The binder in this design run covers a broad, mixed surface on a SixA phosphatase family protein from Rhizobium. An exposed tryptophan and a proline lie on one side, and a tyrosine, a methionine and more prolines lie toward the other, with charged side chains scattered among them. The binder is an 88-residue miniprotein with three helices.

Target sequence: MQTTLPTVSRLFLLRHAQSAWPKPGERDFDRQLDTIGRAEAERIGRAAAGMDLSPTLLVCSTAERCKQTAAAFMAAMEHAPDVSLDPDLYSAGPDHYMAICQAVASGSSVMIVGHNPMIEEAFNRLAGARVASSHIPAGFPTAGLAAFTRSGDEPWRLETLLTP

Starting binder: MTDDEIKERFARMLEELGEFNQRRRALLLASASKPTPSSRRRFRRYLKAYARFLAEFRRLMEEIERHFDPGDPAAAELLDELRRRAQF

In silico complex, binder last:
């Protein structure tokens, strides 16, 4: 049954915050946020909370730096999202990210916490080249948070881009 | 090392960092929606080579820190640029 108000869906793209160099013998997968990155993730979480940019589902890469970024983001949220850990966000190409974006259910609110170049490519595809070159001329930054909305079956539209 | 030798090593390693960043981008952008055993092996090999390169770069950064005064803003900016450019 159709309501008098359009159903609004939300999609968030969050690139992990700044990371430490790997310790000797440490895998790239296990790299952690550095001190600057931890502060960035906290700031982005607080800014998002203040603008009511909160997901109900958070799909997170299994890389440690993404989990740490997601945890810091969620600490600022009044209501914690459900978390789904997705290892292919670390090693798959951008089509995997796009499949998640396209599968967002009507009226739901989903965040992806992941990596460049896939976050940036997803941003470019969702926002379009003109909007992307205007908003991220130097590329999608660490701890960057893009918020998109969609009314009904319309294409995603960029609502805002927060940088740390 | 002399200041000129440090600057030359830094410039060469920045160029090589750019090449590693391009290889990572090419590998991940060429992947379809699902990694294959072959694409996973190529990515692991890349990660190994990248880790060795970053270890060399770390040693250069430590040498820069030894040769310049603590808190020298020029040295600090160079080190921060390296951290930003190595983020994936």
């Amino acid at each position: 049954m159709q309501t008098t108000l359009p159903t609004v869906s939300r999609l968030f793209l969050l690139r992990h915050a700044q990371s430490a160099w790997p310790k000797p013998g440490e895998r790239d997968f296990d790299r952690q946020l550095d001190t600057i990155g931890r502060a960035e993730a906290e700031r982005i979480g607080r800014a998002a909370a203040g603008m009511d940019l909160s997901p109900t589902l958070l799909v997170c890469s299994t890389a440690e730096r993404c989990k740490q970024t997601a945890a810091a983001f969620m600490a600022a949220m009044e209501h914690a999202p459900d978390v789904s850990l997705d290892p292919d966000l670390y090693s798959a190409g951008p089509d995997h990210y796009m499949a998640i974006c396209q599968a967002v259910a009507s009226g739901s609110s989903v965040m992806i916490v992941g990596h460049n170049p896939m976050i940036e490519e997803a941003f470019n595809r969702l926002a379009g080249a003109r909007v992307a070159s205007s908003h991220i001329p130097a590329g999608f930054p660490t701890a960057g948070l893009a918020a998109f909305t969609r009314s009904g079956d319309e294409p995603w539209r960029l609502e805002t881009l927060l940088t740390p | 090392m002399t200041d000129d030798e440090i600057k030359e090593r830094f410039a060469r390693m920045l160029e090589e960092l750019g090449e590693f960043n391009q290889r990572r981008r090419a590998l991940l952008l060429a992947s379809a929606s699902k990694p294959t055993p072959s694409s996973r092996r190529r990515f692991r090999r890349y990660l190994k080579a990248y880790a060795r390169f970053l270890a060399e770069f770390r040693r250069l950064m430590e040498e820069i820190e030894r040769h310049f005064d603590p808190g020298d803003p020029a040295a600090a900016e160079l080190l921060d640029e390296l951290r930003r450019r190595a983020q994936f």

All structures and outcomes here are model predictions, and experiments might show different effects on binding.

In the starting complex, the binder's first helix lays Leu28 and Leu29 against the region around the target's Pro117. Its second helix runs from Arg40, paired with the target's Asp88, past the target's Tyr90 to its Trp21. The third helix also touches that tryptophan and leads into a short tail. Each step mutates the current lead, the best design so far, and is judged against it.

## Step 1: Phe88 to Asn

Mutating the binder's last residue, Phe88, to Asn is predicted to destabilize the complex. The phenylalanine only grazes the target's Arg15, His16, Arg31 and Arg65, yet with asparagine the binder has no reliable placement. Such light contacts explain little, though a small amide may be a poor substitute for the broad surface of a ring. The starting design remains the lead.

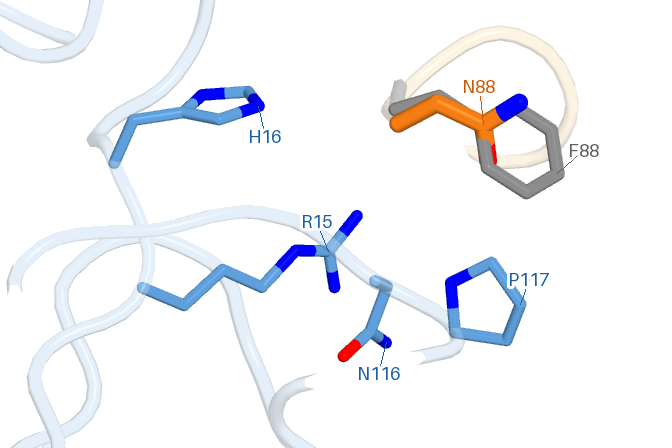
Binder Phe88 to Asn near the target's Arg15, His16, Asn116 and Pro117, with the old side chain in gray, the new one in orange and target residues in blue. Each close-up shows one of several predicted models, with close polar atoms joined by dashes; some don't hold up in repeat predictions, and the text doesn't count them.

## Step 2: Leu47 to Val and Gln87 to Arg

With Leu47 changed to Val and Gln87 to Arg, predicted affinity falls. Leu47, in the second helix, rests on the target's Asp28 and Tyr90, while Gln87 in the tail brushes its Arg15, His16 and Arg31. The variant's position on the target is uncertain. Valine may be too short to fill the space, or the new arginine may be repelled by its basic neighbors, but the effects cannot be separated. Neither mutation is kept.

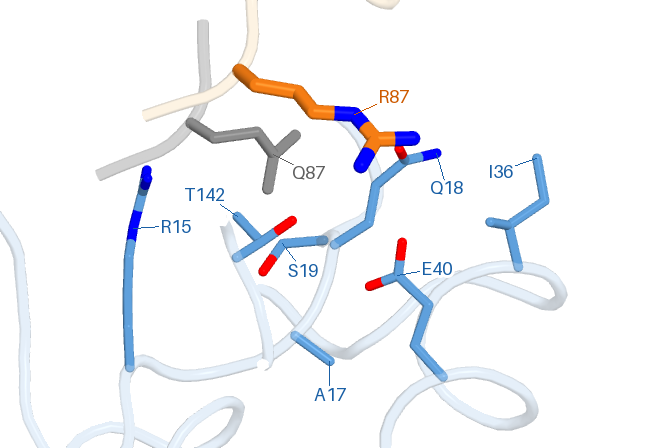
Binder Gln87 to Arg, with the variant laid onto the earlier pose, near target residues including Arg15, Gln18, Ser19 and Thr142.

## Step 3: Leu29 to Met

The Leu29 to Met variant outperforms the starting design in silico. At this position in the first helix, both side chains lie against the target's Pro94, Pro117 and Glu121. The partners are the same, so the benefit probably comes from fit: methionine is unbranched and flexible, and can mold itself to proline rings. Elsewhere, the binder's Arg58 meets the target's Pro24, and the backbone of Phe88 gains a hydrogen bond to the target's Arg31. Met29 is carried forward.

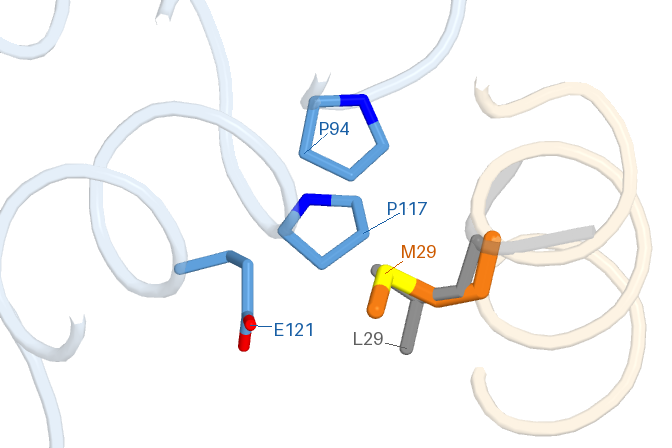
Binder Leu29 to Met beside the target's Pro94, Pro117 and Glu121.

## Step 4: Lys34 to Pro

Replacing Lys34 with Pro is predicted to stabilize the complex. This residue sits in the loop between the binder's first two helices. The lysine paired with the target's Asp88 in the starting model, but it has no lasting contact in the current lead, and proline makes none either. The tail's hydrogen bond to the target's Arg31 also disappears. Contacts do not account for the gain, but proline restricts the backbone and may hold the loop in a useful shape. Pro34 joins the lead.

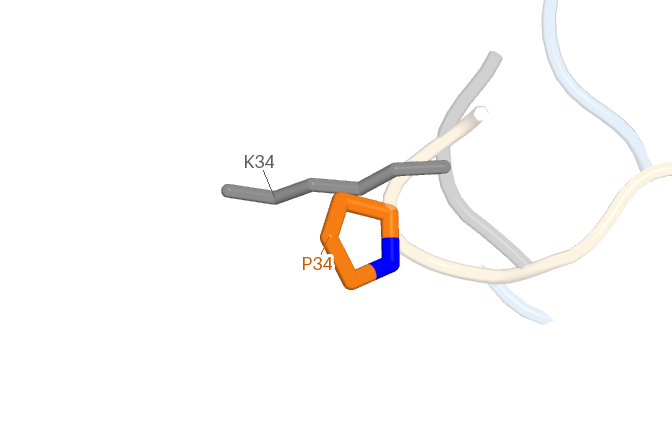
Binder Lys34 to Pro, with no target residue close enough to be drawn.

## Step 5: Met29 to His and Leu54 to Phe

Predicted affinity falls sharply when Met29 becomes His and Leu54 becomes Phe. In the lead, Met29 covers the target's Pro94, Pro117 and Glu121, and Leu54 in the second helix sits against its Trp21 and Pro22. The variant finds no dependable binding position. Both mutations put a rigid ring where an aliphatic chain fitted, and histidine adds polarity, so either could be responsible. The lead is unchanged.

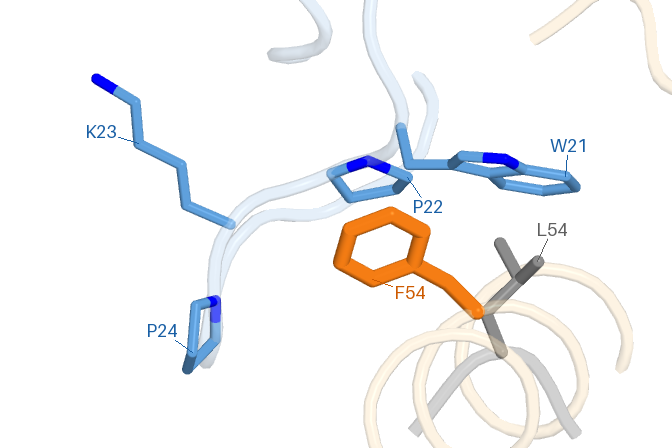
Binder Leu54 to Phe, with the variant laid onto the earlier pose, beside the target's Trp21, Pro22, Lys23 and Pro24.

## Step 6: Ser33 to Lys

Changing Ser33 to Lys gives a design that underperforms in silico. This loop serine touches the target's Asp95. Lysine touches it too, but forms no salt bridge despite the opposite charges. The binder's tail regains its hydrogen bond to the target's Arg31, without rescuing the result. A compact side chain may suit this spot better than a long, mobile one, and Ser33 stays.

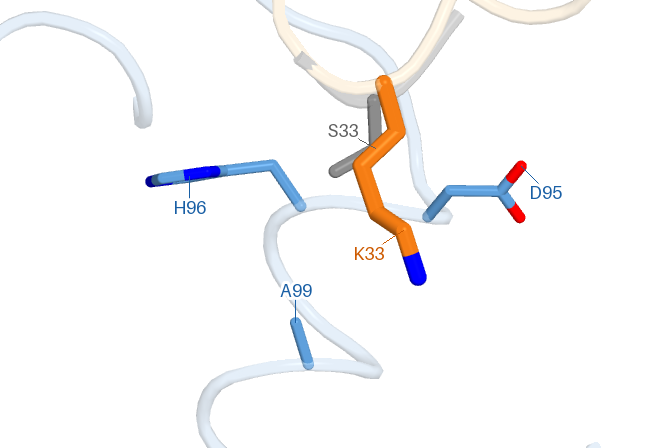
Binder Ser33 to Lys near the target's Asp95, His96 and Ala99.

## Step 7: Phe88 to Gln

When Phe88 is mutated to Gln, predicted affinity falls. In the current lead, the phenylalanine lies against the target's Asn116 and Pro117, and its backbone forms hydrogen bonds with the target's His16 and Arg65. Glutamine holds no consistent contact. Together with the asparagine result, this suggests that the ring helps seat the end of the chain so that the backbone can reach its partners. Phe88 is retained.

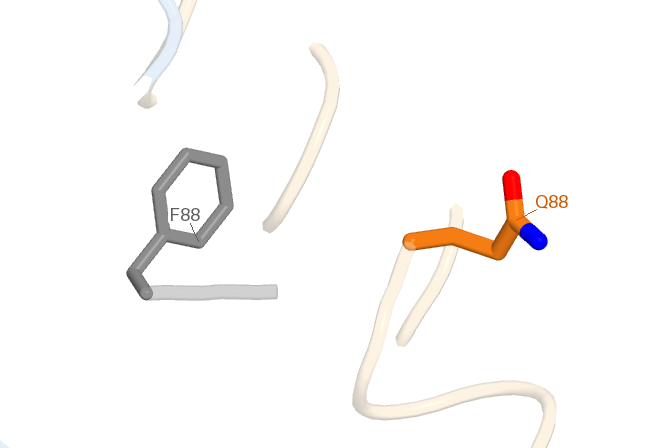
Binder Phe88 to Gln, with the old binder laid onto the new pose and no target residue close enough to be drawn.

## Step 8: Arg24 to His

The mutation of Arg24 to His is predicted to destabilize the complex severely. From the first helix, the arginine forms a salt bridge with the target's Asp28, although it also lies near the like charge of the target's Arg65. With histidine, the binder cannot be placed with confidence. Histidine is shorter, mostly uncharged and less favorable in a helix, and any of these differences could matter. The lead keeps Arg24.

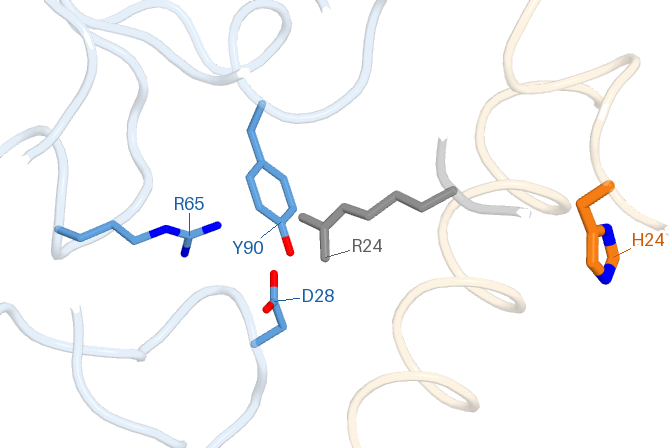
Binder Arg24 to His, with the variant laid onto the earlier pose, near the target's Asp28, Arg65 and Tyr90.

## Step 9: Leu17 to Gln

With Gln in place of Leu17, the binder underperforms the lead in silico by a wide margin. The leucine, in the first helix, presses on the target's Trp21, whereas glutamine hardly reaches it. Farther away, the binder's Met29 and Phe88 both lose the target's Pro117, although Ser33 gains a hydrogen bond to the target's His96. Weakening the nonpolar cover on the tryptophan appears to unsettle the wider interface, and the mutation is dropped.

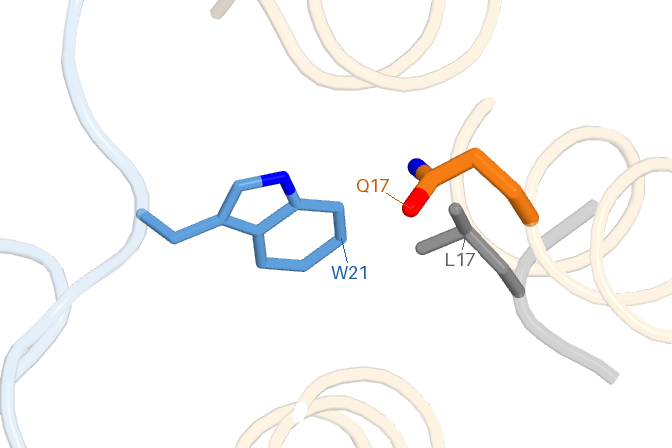
Binder Leu17 to Gln next to the target's Trp21.

## Step 10: Ala32 to Gly and Leu54 to Met

Combining Ala32 to Gly with Leu54 to Met leaves predicted affinity about the same. Ala32, in the loop after the first helix, has no regular partner, and glycine only skims the target's Gly93. Met54 meets the target's Trp21 and Pro22 just as leucine does. The similar contacts fit the similar outcome, though a pair cannot show whether each mutation is harmless alone. The current lead stands.

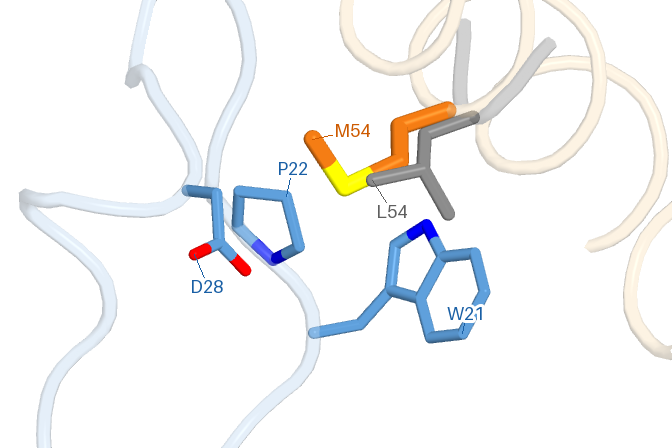
Binder Leu54 to Met near the target's Trp21, Pro22 and Asp28.

## Step 11: Leu47 to Ile and Arg58 to Gly

Predicted affinity rises when Leu47 becomes Ile and Arg58 becomes Gly, both in the second helix. In the lead, Leu47 rests on the target's Tyr90, while isoleucine lies against its Asp28. Arg58 only brushes the target's Pro22 and Pro24, and glycine lightly touches its Trp21.

The binder's Ala51 now also meets the target's Asp28, and Phe88 reaches the target's Tyr90. The binder's Arg24 gives up its salt bridge but no longer sits near the target's Arg65, and its Leu28 leaves the target's Ser91. The second helix may be settling more snugly, though neither mutation can take the credit alone. Both are carried forward.

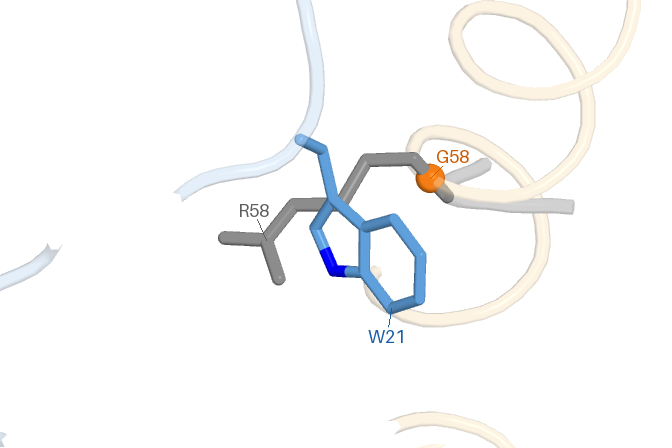
Binder Arg58 to Gly, with the old binder laid onto the new pose, near the target's Trp21.

## Step 12: Ala32 to Gly

On its own in the new lead, Ala32 to Gly is predicted to destabilize the complex greatly. Alanine has no lasting contact, while glycine makes a backbone hydrogen bond to the target's Asp95, and the binder shifts. Its Met29 leaves the target's Pro94 and Pro117, its Arg24 moves onto Pro117, and its Leu28 trades the target's Met118 for Pro94 and Glu121. Added flexibility may let the first helix slip, at a cost the new bond cannot repay. Ala32 stays.

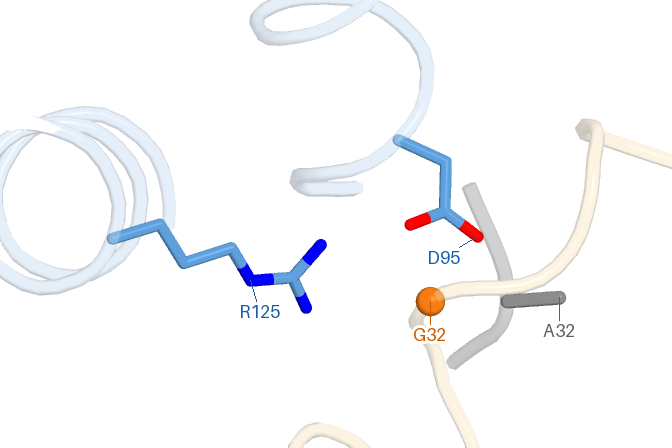
Binder Ala32 to Gly, with the old binder laid onto the new pose, near the target's Asp95 and Arg125.

## Step 13: Leu54 to Met

Leu54 to Met alone brings a steep fall in predicted affinity. Methionine keeps leucine's contacts with the target's Trp21 and Pro22, but the binder's Ala51 loses the target's Asp28 and its Pro35 loses the target's Asp88. The longer side chain may alter how the second helix sits, and the mutation is not kept. Ala32 to Gly and Leu54 to Met were neutral as a pair in step 10, so their effects seem to depend on each other or on the surrounding sequence.

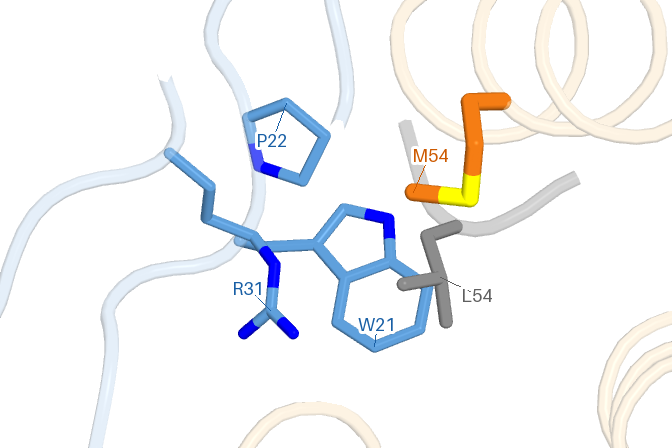
Binder Leu54 to Met beside the target's Trp21, Pro22 and Arg31.

## Step 14: Ser33 to Gly

The Ser33 to Gly variant underperforms in silico. Serine sits against the target's Asp95, which glycine scarcely touches. Removing the side chain costs contact and probably loosens the loop. Since lysine also fared worse, this position seems to prefer a side chain that is small but present. The lead keeps its serine.

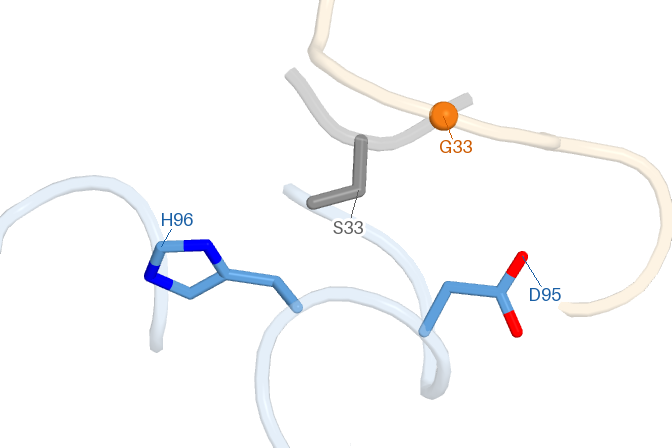
Binder Ser33 to Gly near the target's Asp95 and His96.

## Step 15: Ser33 to Gly and Leu54 to Met

Together, Ser33 to Gly and Leu54 to Met are predicted to destabilize the complex strongly. Gly33 replaces serine's contact with a backbone hydrogen bond to the target's Asp95, and Met54 stays on the target's Trp21 and Pro22. As in step 13, the binder's Ala51 parts from the target's Asp28, which points to the methionine as the cause of that loss. Each mutation is unfavorable alone in this lead, and neither is adopted.

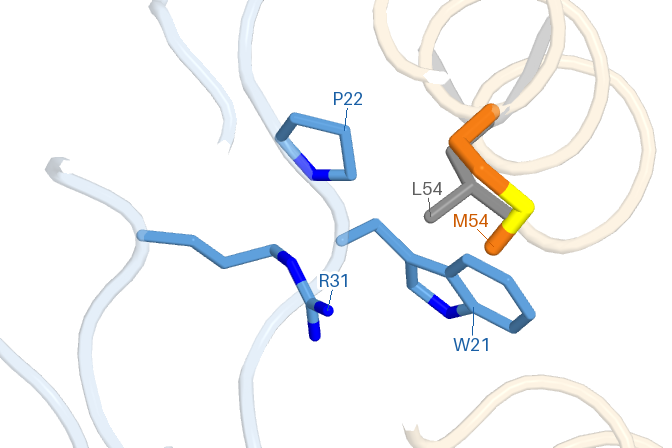
Binder Leu54 to Met in the double mutant, beside the target's Trp21, Pro22 and Arg31.

## Step 16: Arg40 to Gln

Mutating Arg40 to Gln makes predicted affinity fall markedly. The arginine, early in the second helix, forms a salt bridge with the target's Asp88. Neutral glutamine rests on the target's Ala92 instead, and the binder moves much as in step 12. Its Leu28 slides from the target's Pro117 and Met118 to Pro94 and Glu121, its Met29 loses Pro94, and its Arg24 lands on Pro117. The charge pair likely keeps the helices in register, and Arg40 remains.

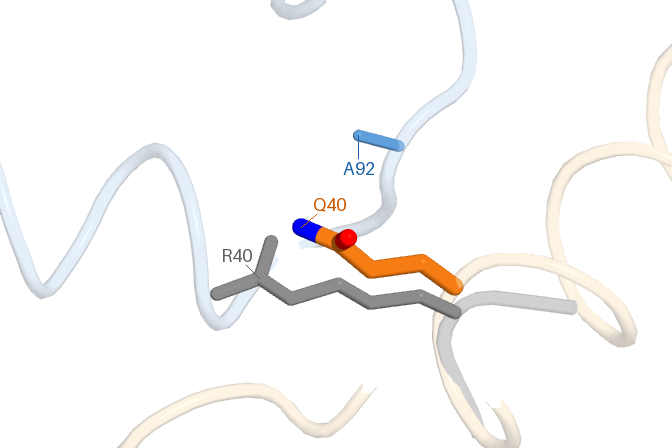
Binder Arg40 to Gln, with the old binder laid onto the new pose, near the target's Ala92.

## Step 17: Arg24 to His

Made in the current lead, Arg24 to His underperforms badly in silico. Here the arginine only grazes the target's Pro117, and histidine lies firmly against it. The binder's Met29 loses that proline and its Gln87 loses the target's Ser19, while Phe88 picks up the target's Asp28. This lead has no Arg24 salt bridge to break, so that bond cannot explain both histidine results. The ring may instead crowd the first helix out of position. The mutation is discarded.

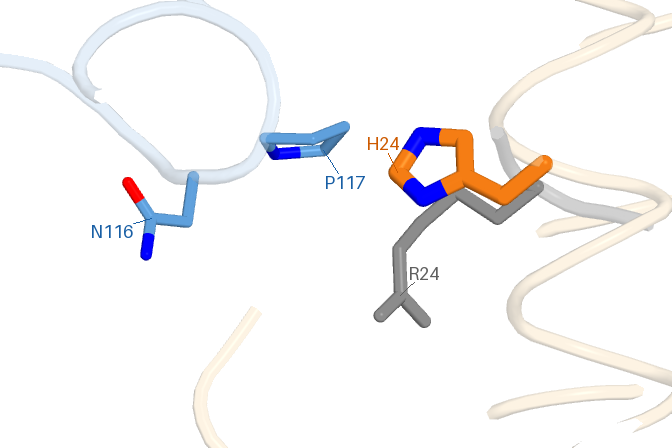
Binder Arg24 to His near the target's Asn116 and Pro117.

## What the predictions favor

The best design is the lead from step 11, carrying Leu29 to Met, Lys34 to Pro, Leu47 to Ile and Arg58 to Gly. It far outperforms the starting binder in silico, and its interface is modelled with confidence.

Final binder: MTDDEIKERFARMLEELGEFNQRRRALLMASASPPTPSSRRRFRRYIKAYARFLAEFGRLMEEIERHFDPGDPAAAELLDELRRRAQF

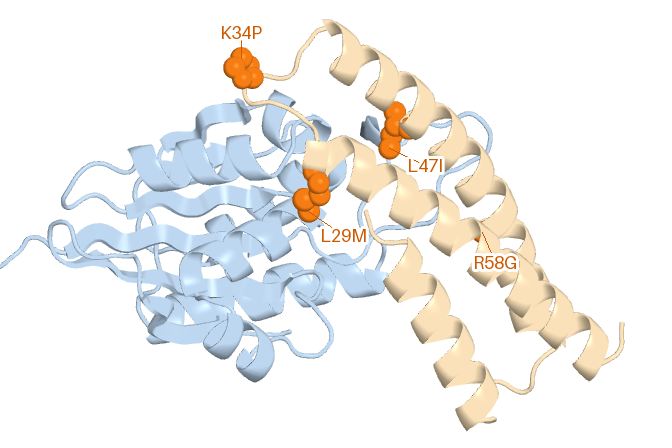
The whole final complex, with the target in pale blue, the binder in pale orange and the side chains that differ from the start as orange spheres.

The predictions favor nonpolar cover on two parts of this target. Around its Pro94, Pro117 and Met118, the binder supplies Leu28 and a flexible Met29. Around its Trp21 and Pro22, the binder supplies Leu54, Ala55, Phe57, Met61 and Ala86, with leucine preferred to methionine at 54 and to glutamine at 17. Between these patches, the binder's Phe43 rests on the target's Tyr90 and Ser91, while Ile47 and Ala51 lie against the target's Asp28.

The favored polar anchor is a positive charge at binder position 40, facing the target's Asp88. In the tail, Gln87 and Phe88 make backbone hydrogen bonds to the target's Arg15, His16 and Arg65, and an aromatic last residue does better than an amide. The loop after the first helix does best with Ala32, a small Ser33 beside the target's Asp95, and a rigid Pro34.

The models argue against glycine at binder position 32 or 33 in the final design, lysine at 33, histidine at 24, and polar replacements for the side chains that cover the target's rings. Above all, they favor keeping both nonpolar patches seated, since a new hydrogen bond does not make up for packing lost elsewhere in these variants.